The binder covers a stretch of strands and neighbouring loops on a leucine-rich repeat protein from Leptospira. This surface mixes exposed tyrosines and an isoleucine with polar side chains and a group of acidic ones. The binder, an 84-residue helical minibinder, meets it mainly through its third helix.

Target sequence: MNFSATHIRFQKTTVFFLLIPFGFFPVQSQDYSYRTFKDLTEALQSAIEYSVEDVRILDLSQQNLTVLPKEIGRLKDLQYLNLSYNRLTLLPKEIGQLLNLQELGLQGNSFSPEERERIRKLLPNCEIDFE

Starting binder sequence: SEVERKMAKLKAEFEEQERIAEELQAQGQILPDLALEAIEEVRKVLAEFKKTTDPDERNMLYQKGKQNLLNLKNNLELVQKRMQ

Nothing here is measured: every structure and every effect on binding is computed. Each mutant is built on the working design, the best so far, and compared with it.

## Y62H+N75Y

On helix 3, binder Tyr62 hydrogen-bonds to target Glu103, while binder Asn75 lies against target Ser33 and Tyr34, bonding to the latter's backbone. Is Y62H+N75Y worse at binding than the starting design?

Prediction: Yes, it is far worse. The mutant cannot be placed reliably on the target, so its contacts are unknown. A bulky tyrosine may not fit where asparagine reaches the backbone, but either replacement could be responsible.

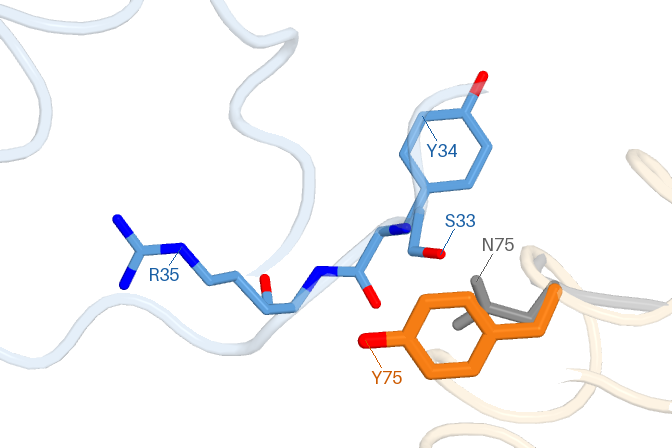
N75Y laid onto the earlier design's pose near target Ser33, Tyr34 and Arg35, with the old side chain gray, the new one orange and target residues blue. These views use one predicted model apiece and draw its polar contacts as dashes; only those that persist from model to model count as bonds in the text.

## N59S+Q67F

Binder Asn59 touches target Gln107; binder Gln67, midway along helix 3, hydrogen-bonds to target Asp59 and touches target Tyr80. Is N59S+Q67F expected to increase affinity?

Prediction: No; a large decrease is expected. No convincing complex emerges. Phenylalanine cannot donate a hydrogen bond to the aspartate and may crowd it, while serine may fall short of its partner.

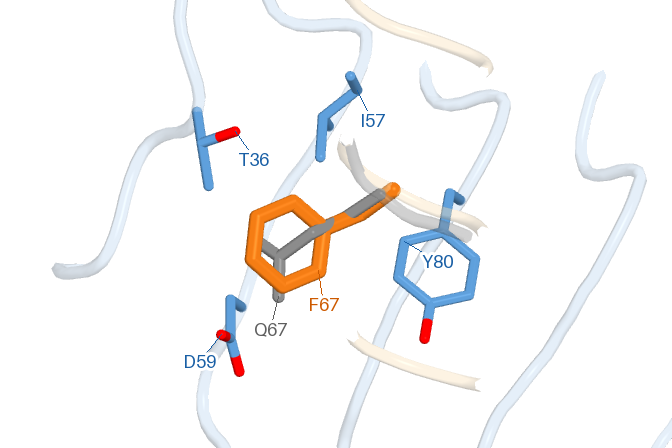
Q67F beside target Thr36, Ile57, Asp59 and Tyr80.

## L34Q+D56S+Q63L+N75Y

Binder Leu34, on helix 2, rests against target Ser33 and Arg35. On helix 3, binder Asp56 touches target Tyr85, binder Gln63 hydrogen-bonds to target Tyr80 and Gln107, and binder Asn75 bonds to the target backbone. Does L34Q+D56S+Q63L+N75Y improve binding?

Prediction: No, it binds far worse. Its position on the target becomes uncertain. Leucine cannot make glutamine's hydrogen bonds and N75Y appears again, but the effects cannot be separated.

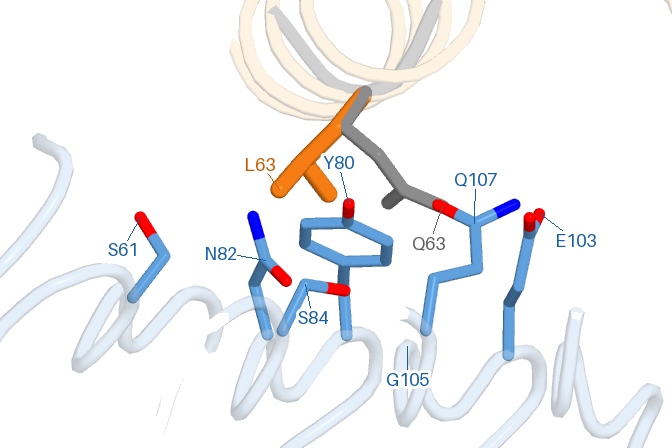
Q63L laid onto the earlier design's pose, among target Tyr80, Asn82, Ser84 and Gln107.

## Y62F+L70V

Binder Tyr62 bonds to target Glu103, and binder Leu70 sits against target Ile57 and Tyr80. Is Y62F+L70V affinity-enhancing, affinity-reducing or neutral?

Prediction: Affinity-reducing. Valine keeps leucine's partners, but phenylalanine leaves the glutamate and only grazes target Gln107 and Asp129. Binder Asn71 also loses its hydrogen bond to target Thr36. The missing hydroxyl is a plausible cause, though valine's shorter reach may contribute.

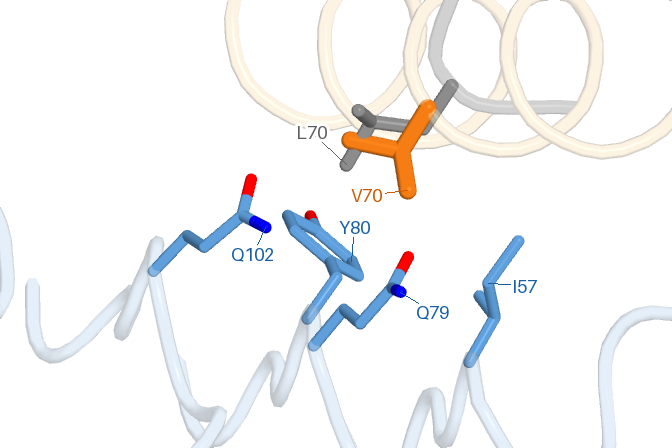
L70V near target Ile57 and Tyr80.

## E2R+Q63N

Binder Glu2, on helix 1, has no lasting contact with the target; binder Gln63 bonds to target Tyr80 and Gln107. How does E2R+Q63N look for binding?

Prediction: Promising: binding improves greatly, and this becomes the working design. Arginine forms a salt bridge with target Asp129. Asparagine keeps glutamine's partners, bonds to target Ser84 and touches target Asn82, while binder Asn59 gains a hydrogen bond to target Tyr85. The shorter amide may fit this polar patch more closely, although the charge reversal could also help.

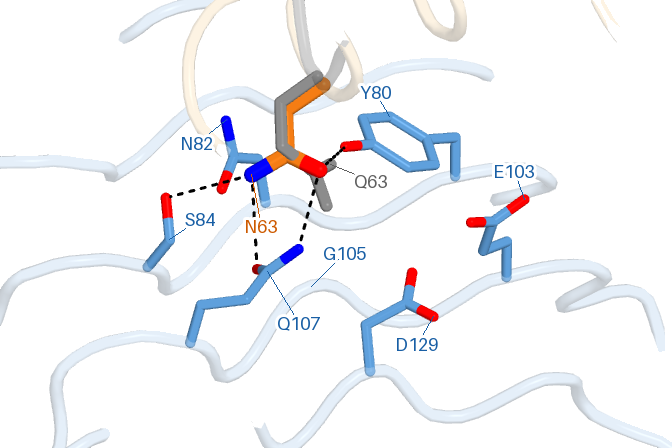
Q63N among target Tyr80, Asn82, Ser84 and Gln107.

## L34H+K73Q

Binder Leu34 contacts target Ser33 and Arg35, whereas binder Lys73, on helix 3, has no regular partner. Would L34H+K73Q make the binder better?

Prediction: Probably, yes, and both replacements are carried forward. Histidine keeps leucine's contacts and adds target Tyr34, so a polar ring may suit this loop. Glutamine remains unengaged, though removing lysine's charge could matter.

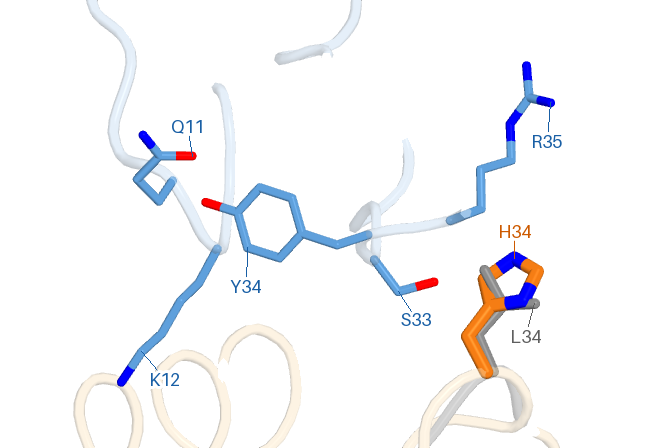
L34H beside target Ser33, Tyr34 and Arg35.

## M60H+L78N

Toward opposite ends of helix 3, binder Met60 leans on target Tyr85 and binder Leu78 on target Tyr34. Is M60H+L78N worse at binding than the working design?

Prediction: Yes, it is worse. Both tyrosines stay in contact; histidine adds target Gln62, and asparagine bonds to the backbone of target Tyr32. Elsewhere, hydrogen bonds to target Tyr85 and Asp59 disappear. Nonpolar side chains probably cover these aromatic rings better.

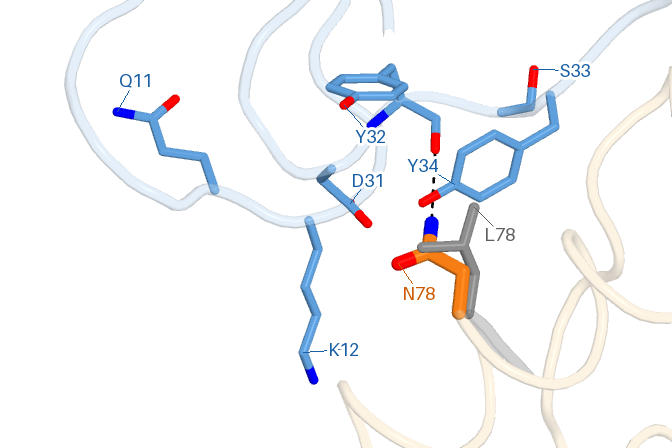
L78N near target Tyr32 and Tyr34.

## Y62G+Q67H+L70I+N75D

Binder Tyr62, Gln67 and Asn75 bond respectively to target Glu103, Asp59 and the Tyr34 backbone, and binder Leu70 covers target Ile57 and Tyr80. Is Y62G+Q67H+L70I+N75D expected to increase affinity?

Prediction: No; a steep decrease is expected. There is no dependable bound arrangement to inspect. Glycine can destabilize a helix and aspartate lacks asparagine's hydrogen-bond donor, but these are only possible explanations.

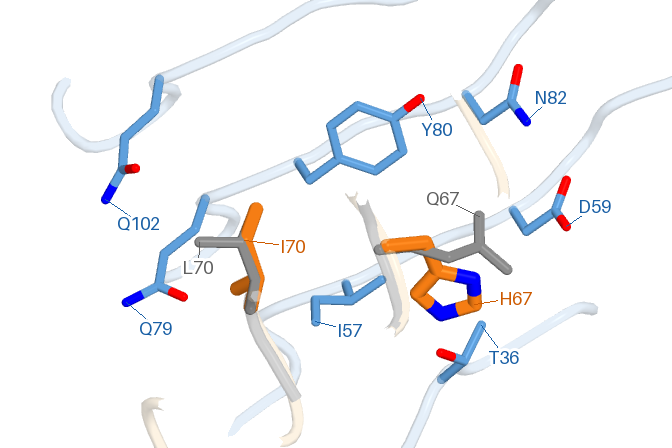
Q67H+L70I laid onto the earlier design's pose, near target Ile57, Asp59 and Tyr80.

## R2E+K11R

On helix 1, binder Arg2 now pairs with target Glu127 and Asp129, while binder Lys11 makes no consistent contact. Does R2E+K11R improve binding?

Prediction: No, binding stays about the same, and the working design is kept. Glutamate sits near the like-charged target Glu127, and binder Lys6 loses its salt bridge to target Glu103. Since undoing E2R costs so little here, Q63N probably supplies most of the earlier predicted gain.

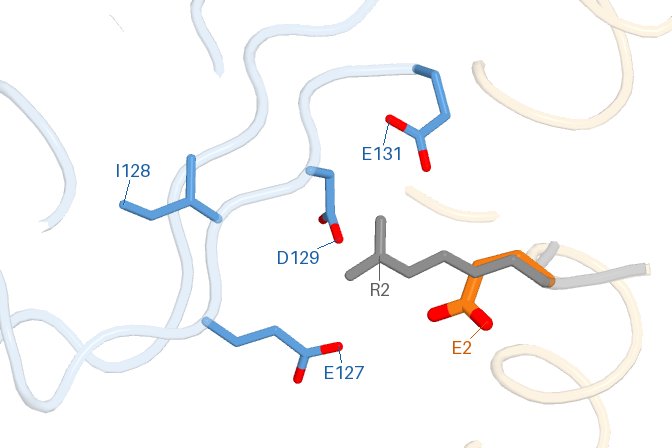
R2E near target Glu127 and Asp129.

## D56P+E77S

Early in helix 3, binder Asp56 hydrogen-bonds to target Tyr85, partly through backbone atoms; binder Glu77 only brushes target Arg56. Would you classify D56P+E77S as affinity-enhancing, affinity-reducing or neutral?

Prediction: Affinity-reducing. Proline still touches the tyrosine but no longer bonds to it, and serine has no stable partner. Proline lacks both a carboxylate and a backbone NH, which may explain the decline, as may the lost charge near target Arg56.

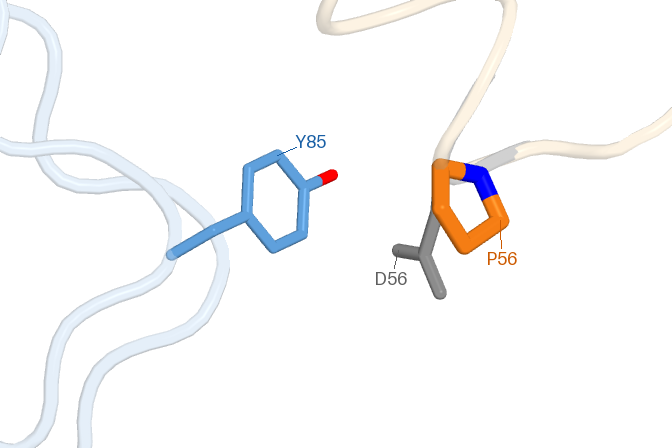
D56P beside target Tyr85.

## K66N+L78Q

Binder Lys66, central on helix 3, lies along target Tyr80 and forms a salt bridge with target Glu103. Binder Leu78 touches target Tyr34. How does K66N+L78Q look for binding?

Prediction: Poor; binding deteriorates sharply. Asparagine hydrogen-bonds to the glutamate but gives up the charge pairing and the tyrosine contact. Glutamine touches target Tyr32 and Tyr34. Losing lysine's length and charge seems the likelier cause.

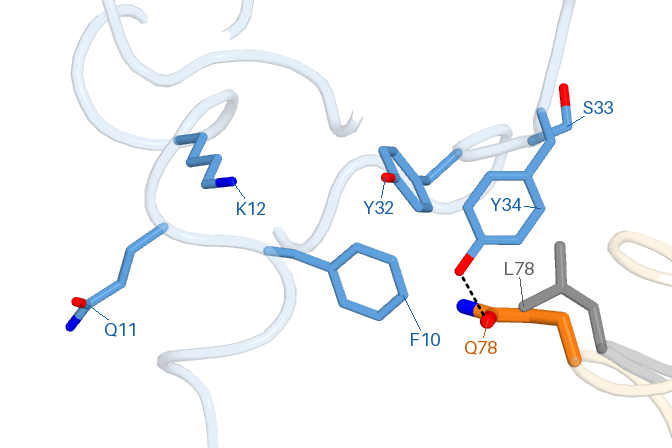
L78Q beside target Tyr32, Ser33 and Tyr34.

## N59I+Y62R+Q67S+N71V

Along helix 3, binder Asn59, Tyr62, Gln67 and Asn71 hydrogen-bond to target Tyr85, Glu103, Asp59 and Thr36, respectively. Would N59I+Y62R+Q67S+N71V make the binder better?

Prediction: Probably, yes; this mutant becomes the working design. Isoleucine rests on target Tyr85 and Gln107, and valine on target Arg35 and Ile57. Arginine forms a salt bridge with target Glu103, while serine takes over bonding to target Thr36 and touches target Tyr80. Charge pairing and nonpolar contact may outweigh the surrendered hydrogen bonds, but no single replacement can be credited.

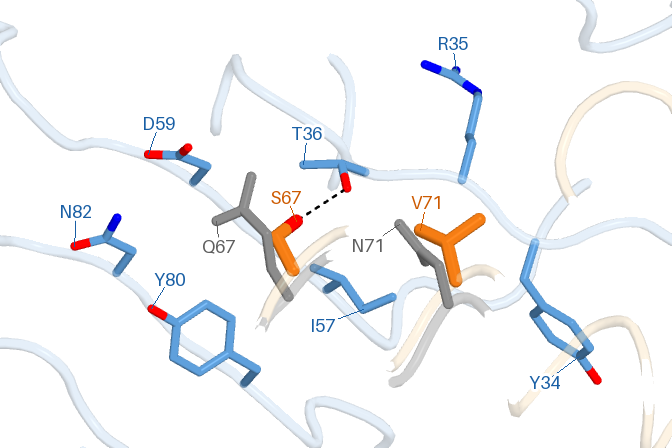
Q67S+N71V among target Arg35, Thr36, Ile57 and Tyr80.

## E37K+L70E

Binder Glu37, on helix 2, has no settled target partner; binder Leu70 covers target Ile57 and Tyr80. Is E37K+L70E worse at binding than the working design?

Prediction: Yes, it is worse. Lysine finds no partner either, and glutamate keeps the isoleucine contact but loses the tyrosine. A carboxylate is probably costly to strip of water against this hydrophobic patch.

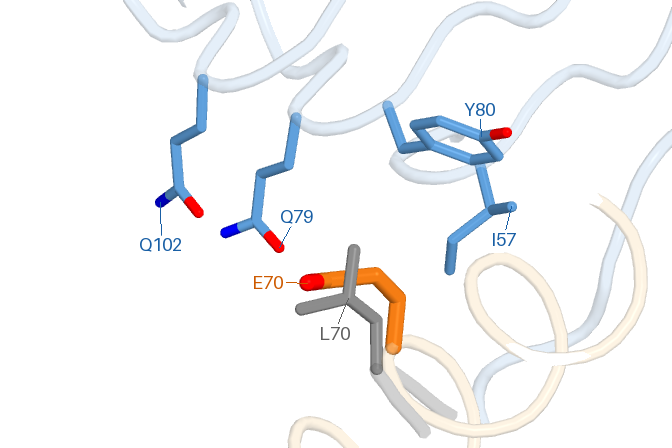
L70E near target Ile57 and Tyr80.

## K6I+R82E

Binder Lys6, on helix 1, forms salt bridges with target Glu103, Glu127 and Asp129. Binder Arg82, late in helix 3, bonds to the backbone of target Tyr32. Is K6I+R82E expected to increase affinity?

Prediction: No; a large decrease is expected. Neither new side chain stays in touch with the target, although binder Arg62 picks up target Asp129. Removing positive charge opposite the acidic cluster likely hurts, and the lost backbone bond may add to it.

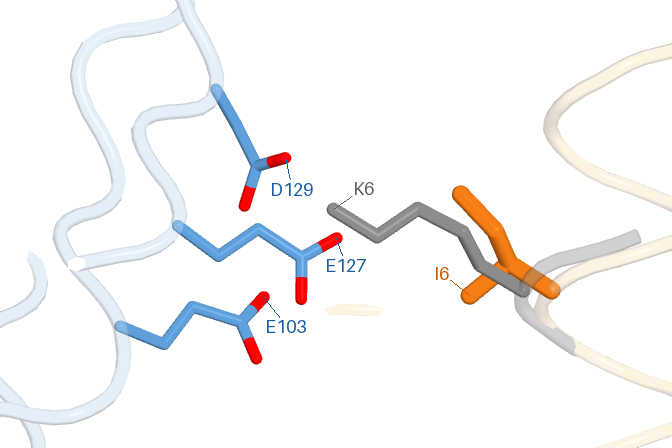
K6I opposite target Glu103, Glu127 and Asp129.

## V71P+N75M

Binder Val71 contacts target Arg35 and Ile57, and binder Asn75 bonds to the backbone of target Tyr34. Does V71P+N75M improve binding?

Prediction: No, it binds far worse. Proline retains only the arginine contact, methionine just skims target Asp31, and binder His34 lets go of target Tyr34 and Arg35. Proline may distort helix 3, while methionine cannot replace the amide's hydrogen bond.

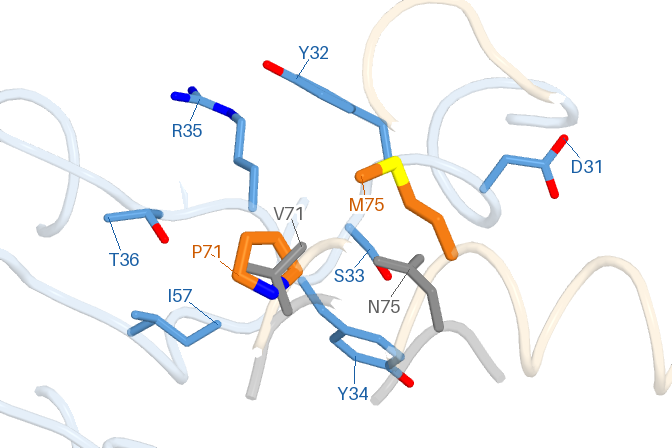
V71P+N75M along target Asp31 to Thr36 and Ile57.

## K6R+K66D

Binder Lys6 pairs with the target's acidic cluster, and binder Lys66 engages target Tyr80 and Glu103. Is K6R+K66D affinity-enhancing, affinity-reducing or neutral?

Prediction: Strongly affinity-reducing. Arginine preserves the salt bridges of binder Lys6, but aspartate puts a negative charge beside target Glu103, which also loses its bridge to binder Arg62. Repulsion from K66D is the likelier explanation, consistent with the mutant containing K66N.

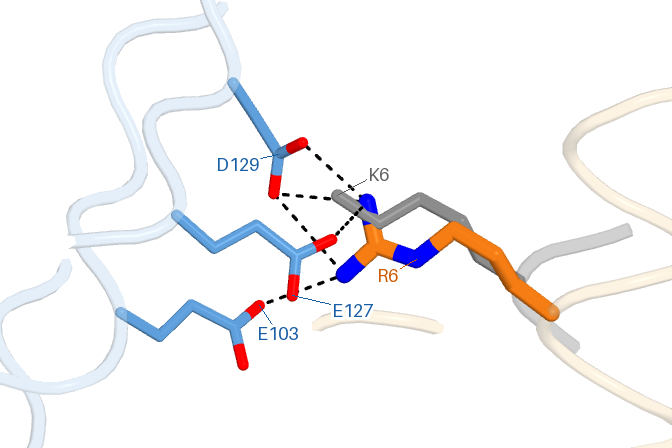
K6R opposite target Glu103, Glu127 and Asp129.

## H34W+N75Y

Binder His34 lies against target Tyr34 and Arg35, and binder Asn75 bonds to the backbone of that loop. How does H34W+N75Y look for binding?

Prediction: Poor; binding deteriorates greatly. The binder shifts, tryptophan meets target Phe17 instead, and tyrosine finds no lasting contact. The larger rings may not fit against the loop.

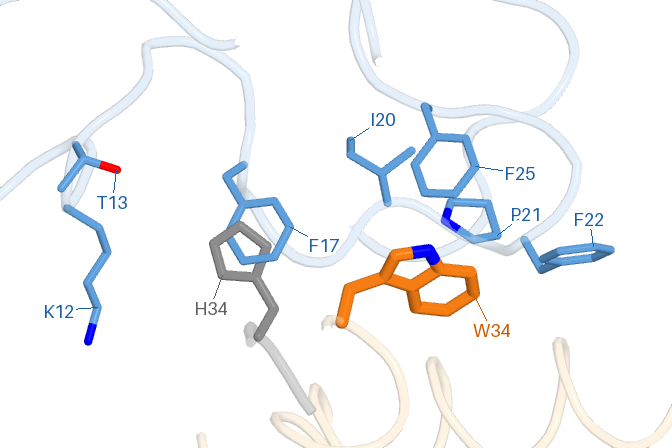
H34W near target Phe17, Ile20 and Phe22.

## The resulting design

The best design combines E2R+Q63N, L34H+K73Q and N59I+Y62R+Q67S+N71V. It is predicted to bind far better than the start, with a confidently modelled interface.

Final binder sequence: SRVERKMAKLKAEFEEQERIAEELQAQGQILPDHALEAIEEVRKVLAEFKKTTDPDERIMLRNKGKSNLLVLQNNLELVQKRMQ

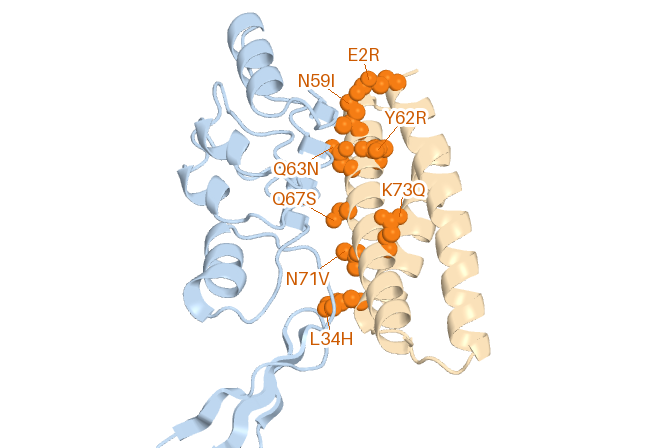
The final complex, with the target pale blue, the binder pale orange and side chains that differ from the start as orange spheres.

## What this target wants

Because the replacements come in groups, preferences at single positions are inferences. The predictions favor long, positive side chains at binder positions 6, 62 and 66, facing target Glu103 and its acidic neighbours; charge at binder position 2 seems dispensable.

They also favor compact polar residues where hydrogen bonds are available: binder Asn63 at target Gln107, binder Ser67 at target Thr36, binder Asp56 at target Tyr85, and binder Asn75 at the backbone of target Tyr34, with binder His34 against the same loop. Nonpolar side chains at binder positions 59, 60, 70, 71 and 78 cover the target's tyrosines and Ile57.

The predictions argue against acids at binder positions 66 and 70, losing the positive residues at 6 and 82, polar substitutes at 78, rings at 67, proline at 56 or 71, and giving up asparagine at 75.